Sequence changes in a minibinder designed against a bacterial WbqC family protein

Target, a bacterial WbqC family protein: MKVGIIQSNFLPWRGYFDFIREVDLFILEDDVQYTKGDWRNRNRIKTPRGAEWITVPVRYKQTSQLIQDTPIDYSTSWAKKTLNRIRESYRMAPHFEPYFSELDELLTQPAASIADLNLSLIRWVCRHLEIDTPLGFSRDYRPSGTKTERVVSILKQVGATAYLSGPTGANYLVPHLFDEAGICLEYKKYDFPEYEQIYPPFDPGVSVVDLLFMKGAEAKFFLDRTKEQQA

Starting minibinder: SEADERELTEAVRQFIDGDIDIEELDEAFDRHPNPSAEFIAELLRRFGENGSFSEYMDHRFARGKQNYEAVLALIRQ

Predicted complex (target, then binder):
Amino acid sequence: MKVGIIQSNFLPWRGYFDFIREVDLFILEDDVQYTKGDWRNRNRIKTPRGAEWITVPVRYKQTSQLIQDTPIDYSTSWAKKTLNRIRESYRMAPHFEPYFSELDELLTQPAASIADLNLSLIRWVCRHLEIDTPLGFSRDYRPSGTKTERVVSILKQVGATAYLSGPTGANYLVPHLFDEAGICLEYKKYDFPEYEQIYPPFDPGVSVVDLLFMKGAEAKFFLDRTKEQQA
Amino acid sequence: SEADERELTEAVRQFIDGDIDIEELDEAFDRHPNPSAEFIAELLRRFGENGSFSEYMDHRFARGKQNYEAVLALIRQ
Repeated sequence: MKVGIIQSNFLPWRGYFDFIREVDLFILEDDVQYTKGDWRNRNRIKTPRGAEWITVPVRYKQTSQLIQDTPIDYSTSWAKKTLNRIRESYRMAPHFEPYFSELDELLTQPAASIADLNLSLIRWVCRHLEIDTPLGFSRDYRPSGTKTERVVSILKQVGATAYLSGPTGANYLVPHLFDEAGICLEYKKYDFPEYEQIYPPFDPGVSVVDLLFMKGAEAKFFLDRTKEQQA
Repeated sequence: SEADERELTEAVRQFIDGDIDIEELDEAFDRHPNPSAEFIAELLRRFGENGSFSEYMDHRFARGKQNYEAVLALIRQ
């Protein structure tokens, strides 16, 4: 059983979903400290002026605040403004309207936290990409320790036999702790085909909504390369 | 340059400390578009355990902004 463990992201790039697709269980790590102004509440879309950031405003009061406990700041019309910016950029995309209508509903439905919003959007994208990987939550597995020890503690609780890390995990993960636990440590490779974007040049790091609007039901084919292309 | 590397290192540290956000970090990297693989590997040795920064660097690799294989080879030595 291969497992991935990553914090939730707001409308993440296609690589996040290819990560979910590659594992047998994907664990959302939202019981850790919220980092102000990062992937939890921000991502990029294409605009006529280039790639630009969209942001979900949150109420952030203290550094010990967990992602799962971070409320969205509904004192502004952020969802309407965000949806208007998305419409401005993507209204001419081949598959815009079915996905935009669903996105509109998801962004305007009140969420208890940034983590809950991210979860609903991640599930929505997984449905459209036909990704059936179960989603778990690190808080349910009584994590202990820090860094590699924390990762291994979660992996033992779920009965993992392999762990998929992002490539930069090689800097801080301690391989012998995985070996002692009988867990194979693997590193993700990000190698995806390009697709036509509504505005040049191609930016592979924008939100997955760019891919959905442009490719529709074919979006799932842009998460893979064949092994022959990679040999 | 040594001045470019000091500016980027300071930006990464500020991002990790919460003094600047991810958009400001991205702007700092875009102002210095060709840092060496050795410098990026050193940033990752120093700061890569921070989840937000490591995710950010995964994005830069995917965007073609850094030589992915060269940096990974240096990290895995």

Binding was never measured; all structures and outcomes described here are computational predictions.

Round 1. With M to W at position 57, E to S at position 69 and I to L at position 75 of the binder, predicted interaction with the target was disfavoured relative to the start. In helix 5, I75 had rested against target A170 and N171, whereas leucine kept only N171. W57, like the methionine, only grazed target T168, and position 69 made no lasting contact. The changes were discarded.

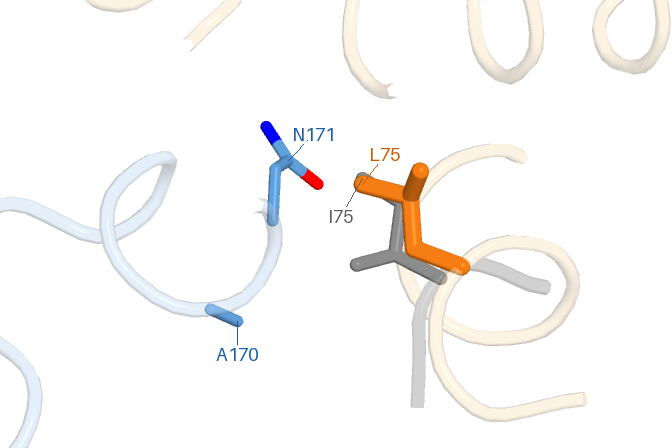
I to L at position 75 beside target A170 and N171, with the old side chain in gray, the new one in orange and target residues in blue. Each close-up shows one of several predicted models, with close polar atoms joined by dashes; the discussion ignores those that don't recur across predictions.

Round 2. S to E at position 52, E to F at position 55 and L to V at position 72 were predicted to reduce binding greatly. In helix 4, S52 had hydrogen-bonded to target D38 and E55 had formed a salt bridge with target R40, while L72 lay outside the interface. The variant could not be placed reliably and was dropped. Putting an acid beside D38 while removing the charged partner of R40 was a plausible cause.

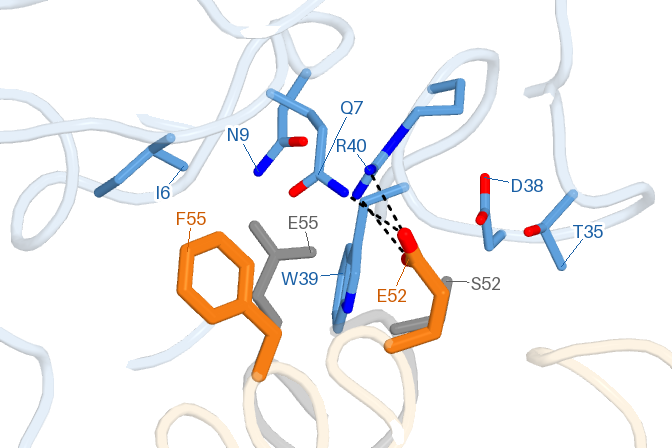
S to E at position 52 and E to F at position 55, with target D38, W39 and R40.

Round 3. With D to G at position 21, L to F at position 44 and E to I at position 55, computed binding came out far weaker than for the best design so far. Loop residue D21 had paired with target R42, and L44 in helix 3 had lain against target T168. No dependable binding geometry emerged, perhaps because target R40 and R42 both lost an acidic partner. The starting design was retained.

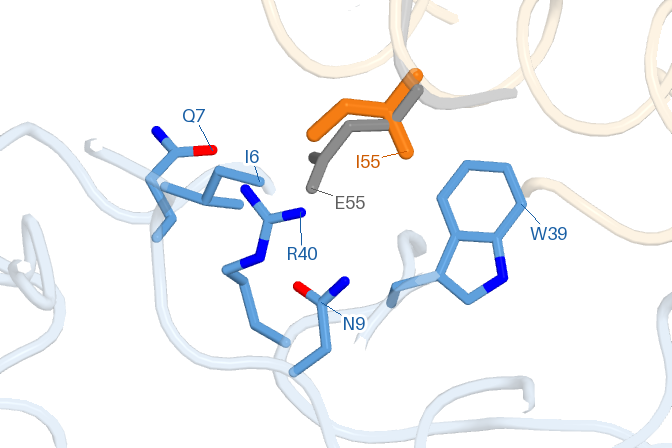
E to I at position 55, with target Q7, N9, W39 and R40.

Round 4. When E to Q at position 55 and H to R at position 59 were introduced, the modelled complex was much weaker. Q55 hydrogen-bonded to target Q7 and R40 but lacked the charge for a salt bridge. R59, also in helix 4, stayed against target W13 and W39 but lost the histidine's hydrogen bond to W13 and its contact with target G205. A more positive helix may have suited the surroundings of R40 poorly. Neither change was kept.

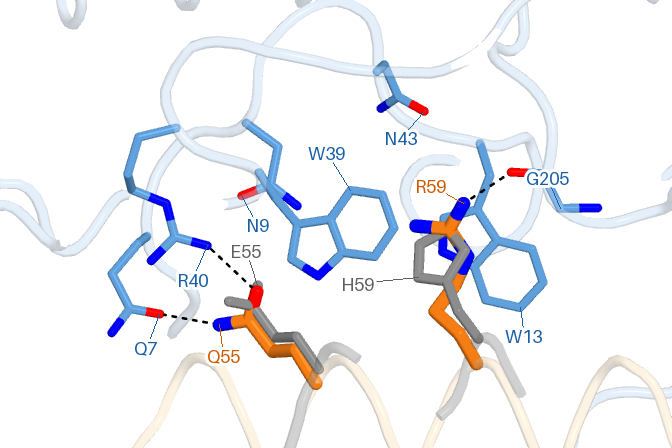
H to R at position 59 and E to Q at position 55, with target Q7, W13, W39 and R40.

Round 5. I to Y at position 22, E to Y at position 23 and H to F at position 59 were tried; predicted binding dropped. In helix 2, Y22 preserved the backbone hydrogen bond to target G37, and Y23 still lay on target W53 but could not form the salt bridge with R42. F59 kept the histidine's packing without its hydrogen bond to target W13. Aromatic bulk apparently did not make up for these polar interactions, and the set was rejected.

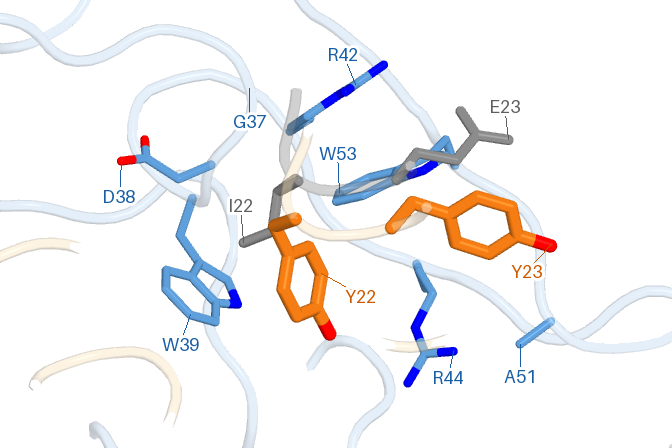
I to Y at position 22 and E to Y at position 23, with target G37, W39, R42 and W53.

Round 6. Under S to F at position 52, E to K at position 55 and Y to F at position 56, predicted affinity went down sharply. F52 touched target T35 and D38 but gave up the hydrogen bond to D38, while F56 met target W39 as the tyrosine had. K55 hydrogen-bonded to target Q7 but set a positive charge beside R40, probably turning attraction into repulsion. The starting design again stood.

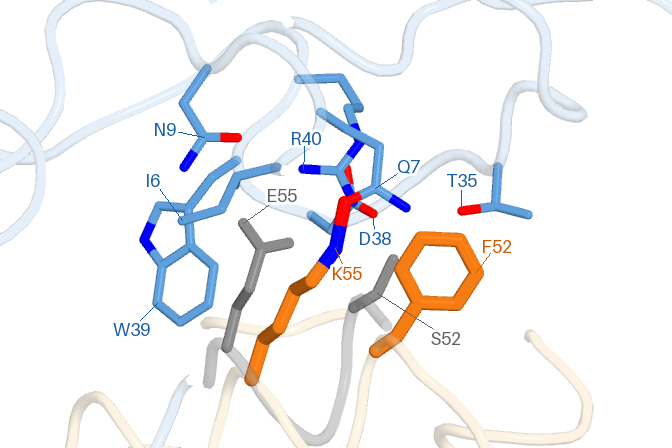
E to K at position 55 and S to F at position 52, with target Q7, T35, D38 and R40.

Round 7. With H to Q at position 59 and L to A at position 74, predicted interaction with the target was favoured. Q59 remained against target W13 and W39, although the hydrogen bond to W13 and the contact with G205 were gone. Position 74 had no stable contact before or after. New hydrogen bonds joined binder E55, D58 and Y68 to target N9, T168 and the P167 backbone, respectively, suggesting that the surrounding interface had seated better. Both changes were carried forward.

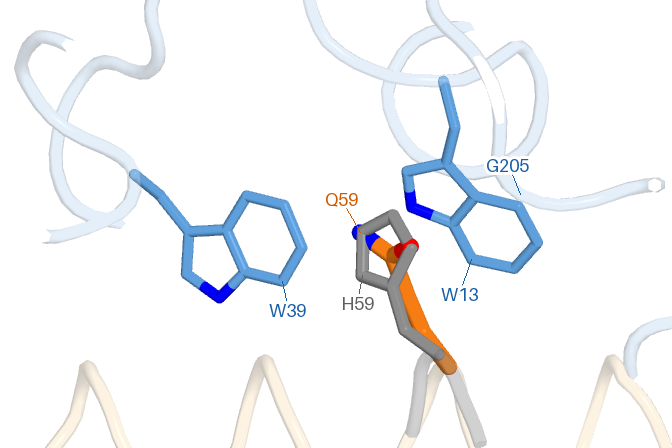
H to Q at position 59, with target W13, W39 and G205.

Round 8. R to H at position 45 and G to T at position 51 were predicted to reduce binding relative to the round 7 design. H45 lost the arginine's marginal contact with target N171, and T51 pressed on target Q7, which the glycine had scarcely reached. Binder E55 lost its hydrogen bond to target N9, and binder Y56 left target W39, so the branched threonine may have displaced helix 4. The pair was discarded.

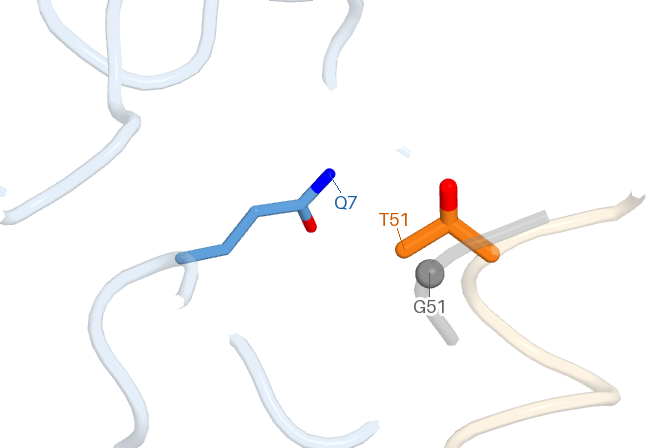
G to T at position 51, with target Q7.

Round 9. With D to E at position 21, I to L at position 22 and E to F at position 23, computed binding came out weaker than for the best design so far. E21 retained the salt bridge to target R42, and L22 kept its backbone hydrogen bond to target G37 but no longer packed against it. F23 stayed on target W53 without pairing with R42, a loss shared with round 5 and a likely contributor. None was adopted.

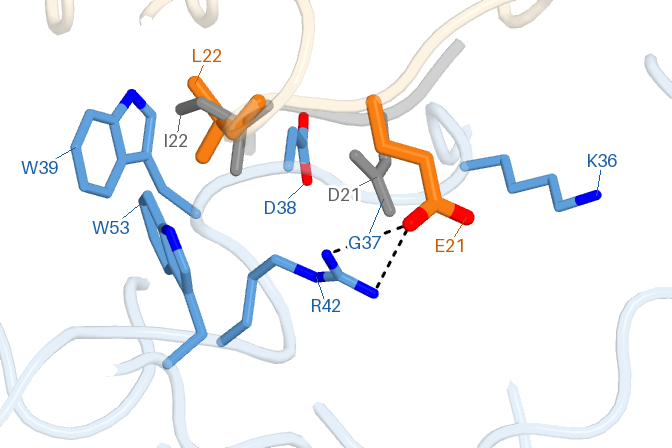
I to L at position 22 and D to E at position 21, with target G37, W39, R42 and W53.

Round 10. When F to L at position 15 and L to M at position 44 were introduced, the modelled complex was weaker. F15 in helix 1 had leaned on target D38, whereas the smaller leucine only brushed target T35. M44 retained the contacts with target T168 and N171. Loss of the ring may have outweighed new hydrogen bonds from binder A41 and S52 to target N171 and W39. Both changes were dropped.

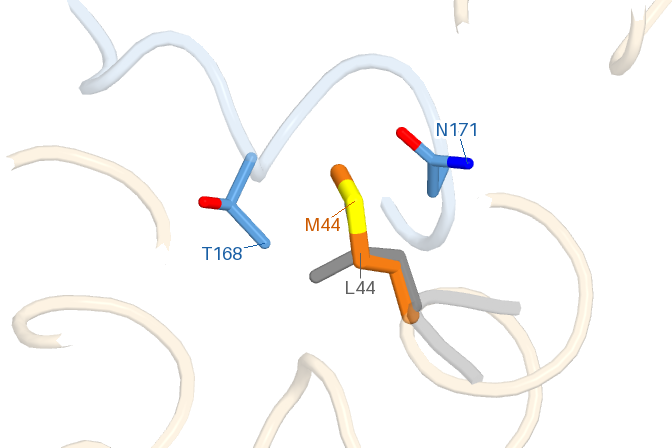
L to M at position 44, with target T168 and N171.

Round 11. P to A at position 35, A to L at position 41 and R to L at position 63 were tried; predicted binding held steady. Position 35 stayed clear of the target, and L41 made fuller contact with target N171. In helix 4, R63 had paired with target D203 but also sat near the like charge of target R44. Leucine removed both interactions, kept target P204 and G205, and reached W13. Binder Y68 lost its hydrogen bond to target P167. Gains and losses may have cancelled, and the set was not kept.

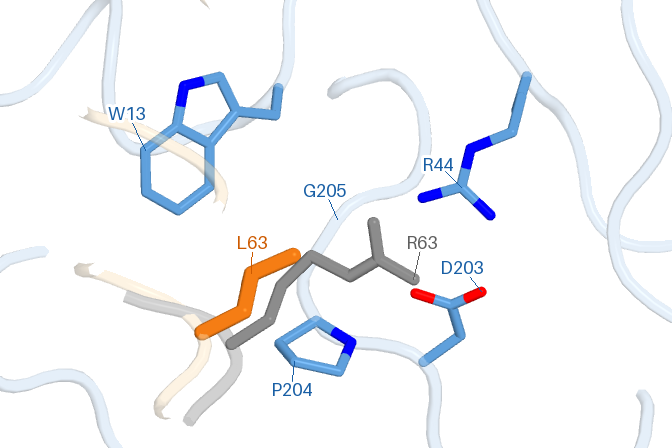
R to L at position 63, with target W13, R44, D203, P204 and G205.

Round 12. Under I to E at position 16 and D to L at position 58, predicted affinity went down. Position 16 remained at the fringe of target T35. D58 in helix 4 had hydrogen-bonded to the backbone and side chain of target T168, whereas leucine offered only packing, against target W13, P167 and Y190. The salt bridge from binder E49 to target K147 also disappeared. Nonpolar contact seemed a poor substitute here, and the round 7 design stood.

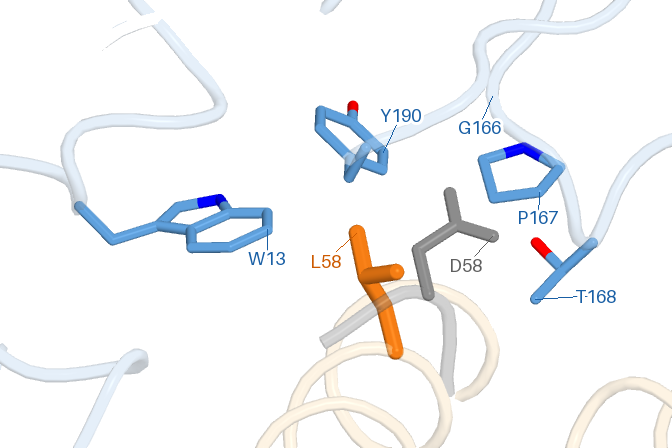
D to L at position 58, with target W13, P167, T168 and Y190.

Round 13. With L to H at position 44, S to H at position 52 and D to S at position 58, predicted interaction was strongly disfavoured. L44 and D58 had both engaged target T168, and S52 had hydrogen-bonded to target D38. The variant's placement was too uncertain to assign new contacts, possibly because both patches were disturbed at once. It was set aside.

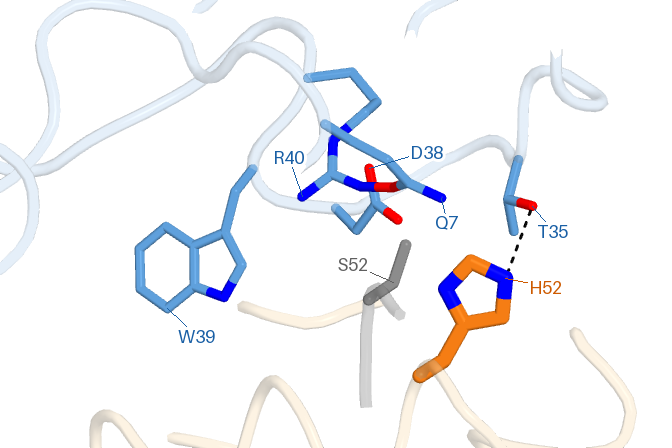
S to H at position 52, with target T35, D38 and W39.

Round 14. E to D at position 49, Q to E at position 59 and I to A at position 75 were predicted to reduce binding. Loop residue D49 preserved the salt bridge with target K147. E59 gained one with target R44 but left W13, A75 hardly reached target N171, and binder Y56 came off target W39. The lost packing may have cost more than the new charge pair supplied. The changes were rejected.

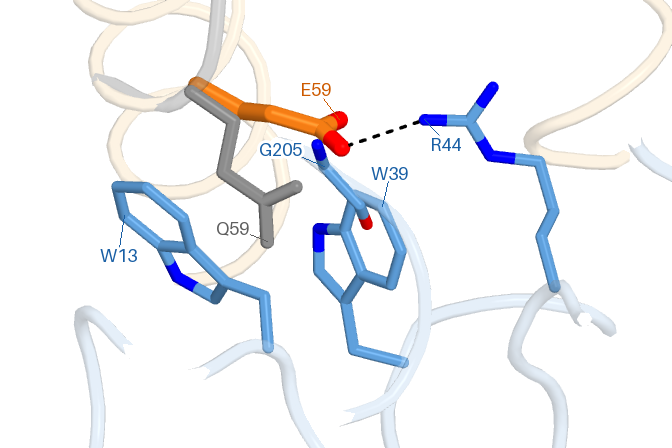
Q to E at position 59, with target W13, W39 and R44.

Round 15. With H to N at position 32, R to Q at position 45 and R to L at position 63, computed binding came out stronger than for the best design so far. Position 32 remained outside the interface, and position 45 still only skimmed target N171. L63 rested on target P204, without the arginine's salt bridge to D203 or its like charge near R44. Binder S52 and E55 gained hydrogen bonds to target T35 and Q7. Relief of repulsion may have helped, but the same leucine was present in the neutral round 11, so it could not be credited alone. All three changes were carried forward.

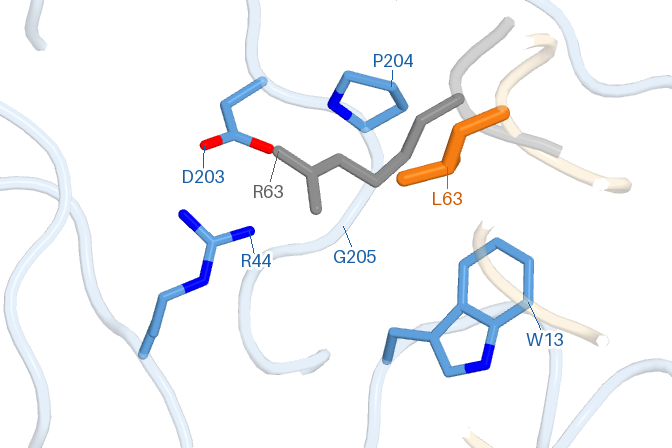
R to L at position 63, with target R44, D203 and P204.

Round 16. When F to V at position 39 and I to K at position 75 were introduced, the modelled complex was about as tight as that of round 15. Binder position 39 made no persistent contact in either form. K75 stayed against target N171 and exchanged packing on A170 for a hydrogen bond to its backbone, apparently an even trade. The pair was not adopted.

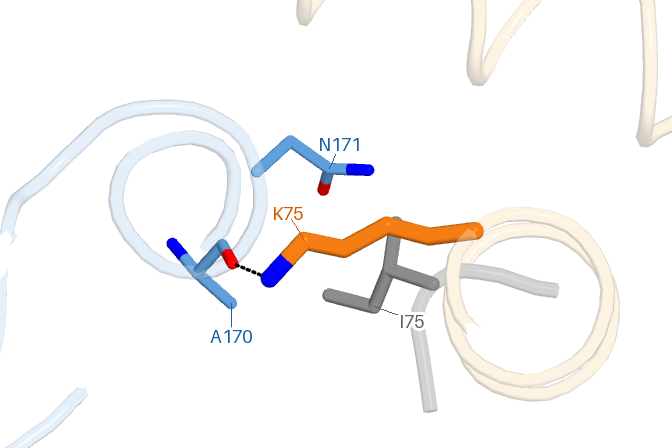
I to K at position 75, with target A170 and N171.

Round 17. E to S at position 23 and D to E at position 58 were tried; predicted binding dropped steeply. S23 still touched target W53 but lost the salt bridge with R42, while E58 reproduced the aspartate's contacts with target G166, P167 and T168. Binder S52 lost its hydrogen bond to target T35, and binder E55 lost target I6 and Q7. The missing charge pair, a shift of helix 4 to fit the longer acid, or both could have been responsible. Neither change was kept.

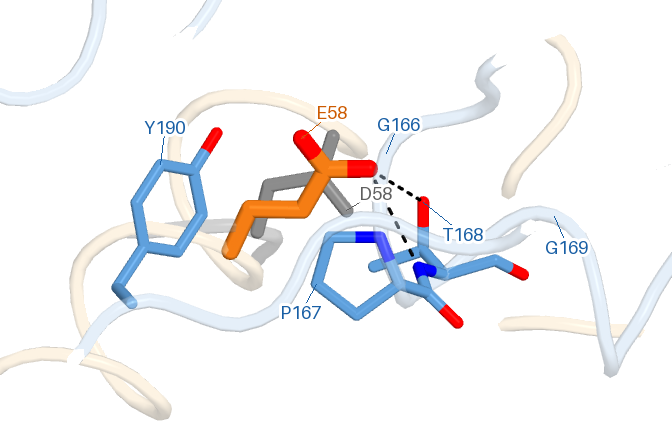
D to E at position 58, with target G166, P167 and T168.

The best design overall was that of round 15, which was predicted to bind far better than the start and had a confidently modelled interface. It carried H to N at position 32, R to Q at position 45, H to Q at position 59, R to L at position 63 and L to A at position 74.

Final minibinder: SEADERELTEAVRQFIDGDIDIEELDEAFDRNPNPSAEFIAELLQRFGENGSFSEYMDQRFALGKQNYEAVLAAIRQ

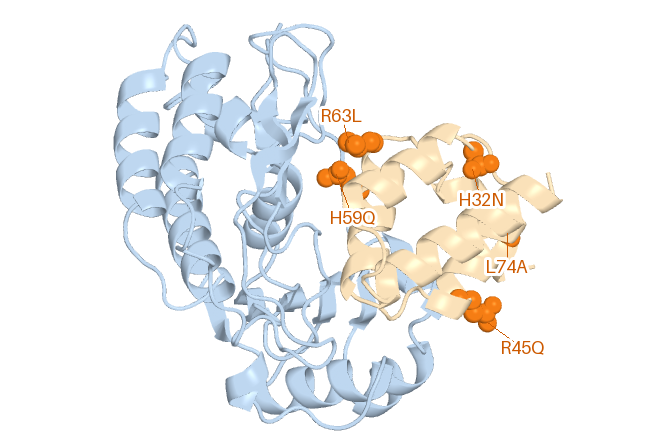
The final complex, with the target in pale blue, the binder in pale orange and side chains that differ from the start as orange spheres.

Because changes always came in groups, the preferences of single positions remained inferences. The predictions favoured a binder whose helix 4 carried much of the interface: a small hydroxyl side chain at position 52 for target T35 and D38, glutamate at 55 for target R40, Q7 and N9, and aspartate at 58 for target T168. Every variant that replaced S52 or E55 fared far worse. Further along that helix, they favoured neutral glutamine at 59 against target W13 and W39, and accepted leucine at 63 against target P204.

Elsewhere, the favoured binder had acids at positions 21 and 23 for target R42 and at 49 for target K147. Nonpolar packing came from phenylalanine at 15 on target T35 and D38, isoleucine at 22 on target W39 and W53, leucine at 44 on target T168 and N171, and aromatic rings at 61 and 68 on target P167. Position 75 accommodated isoleucine or lysine. The predictions argued against bulk at binder positions 51 and 52, against removing the acids that faced target R40 and R42, against lengthening or neutralising binder D58, and against placing positive charge near target R40.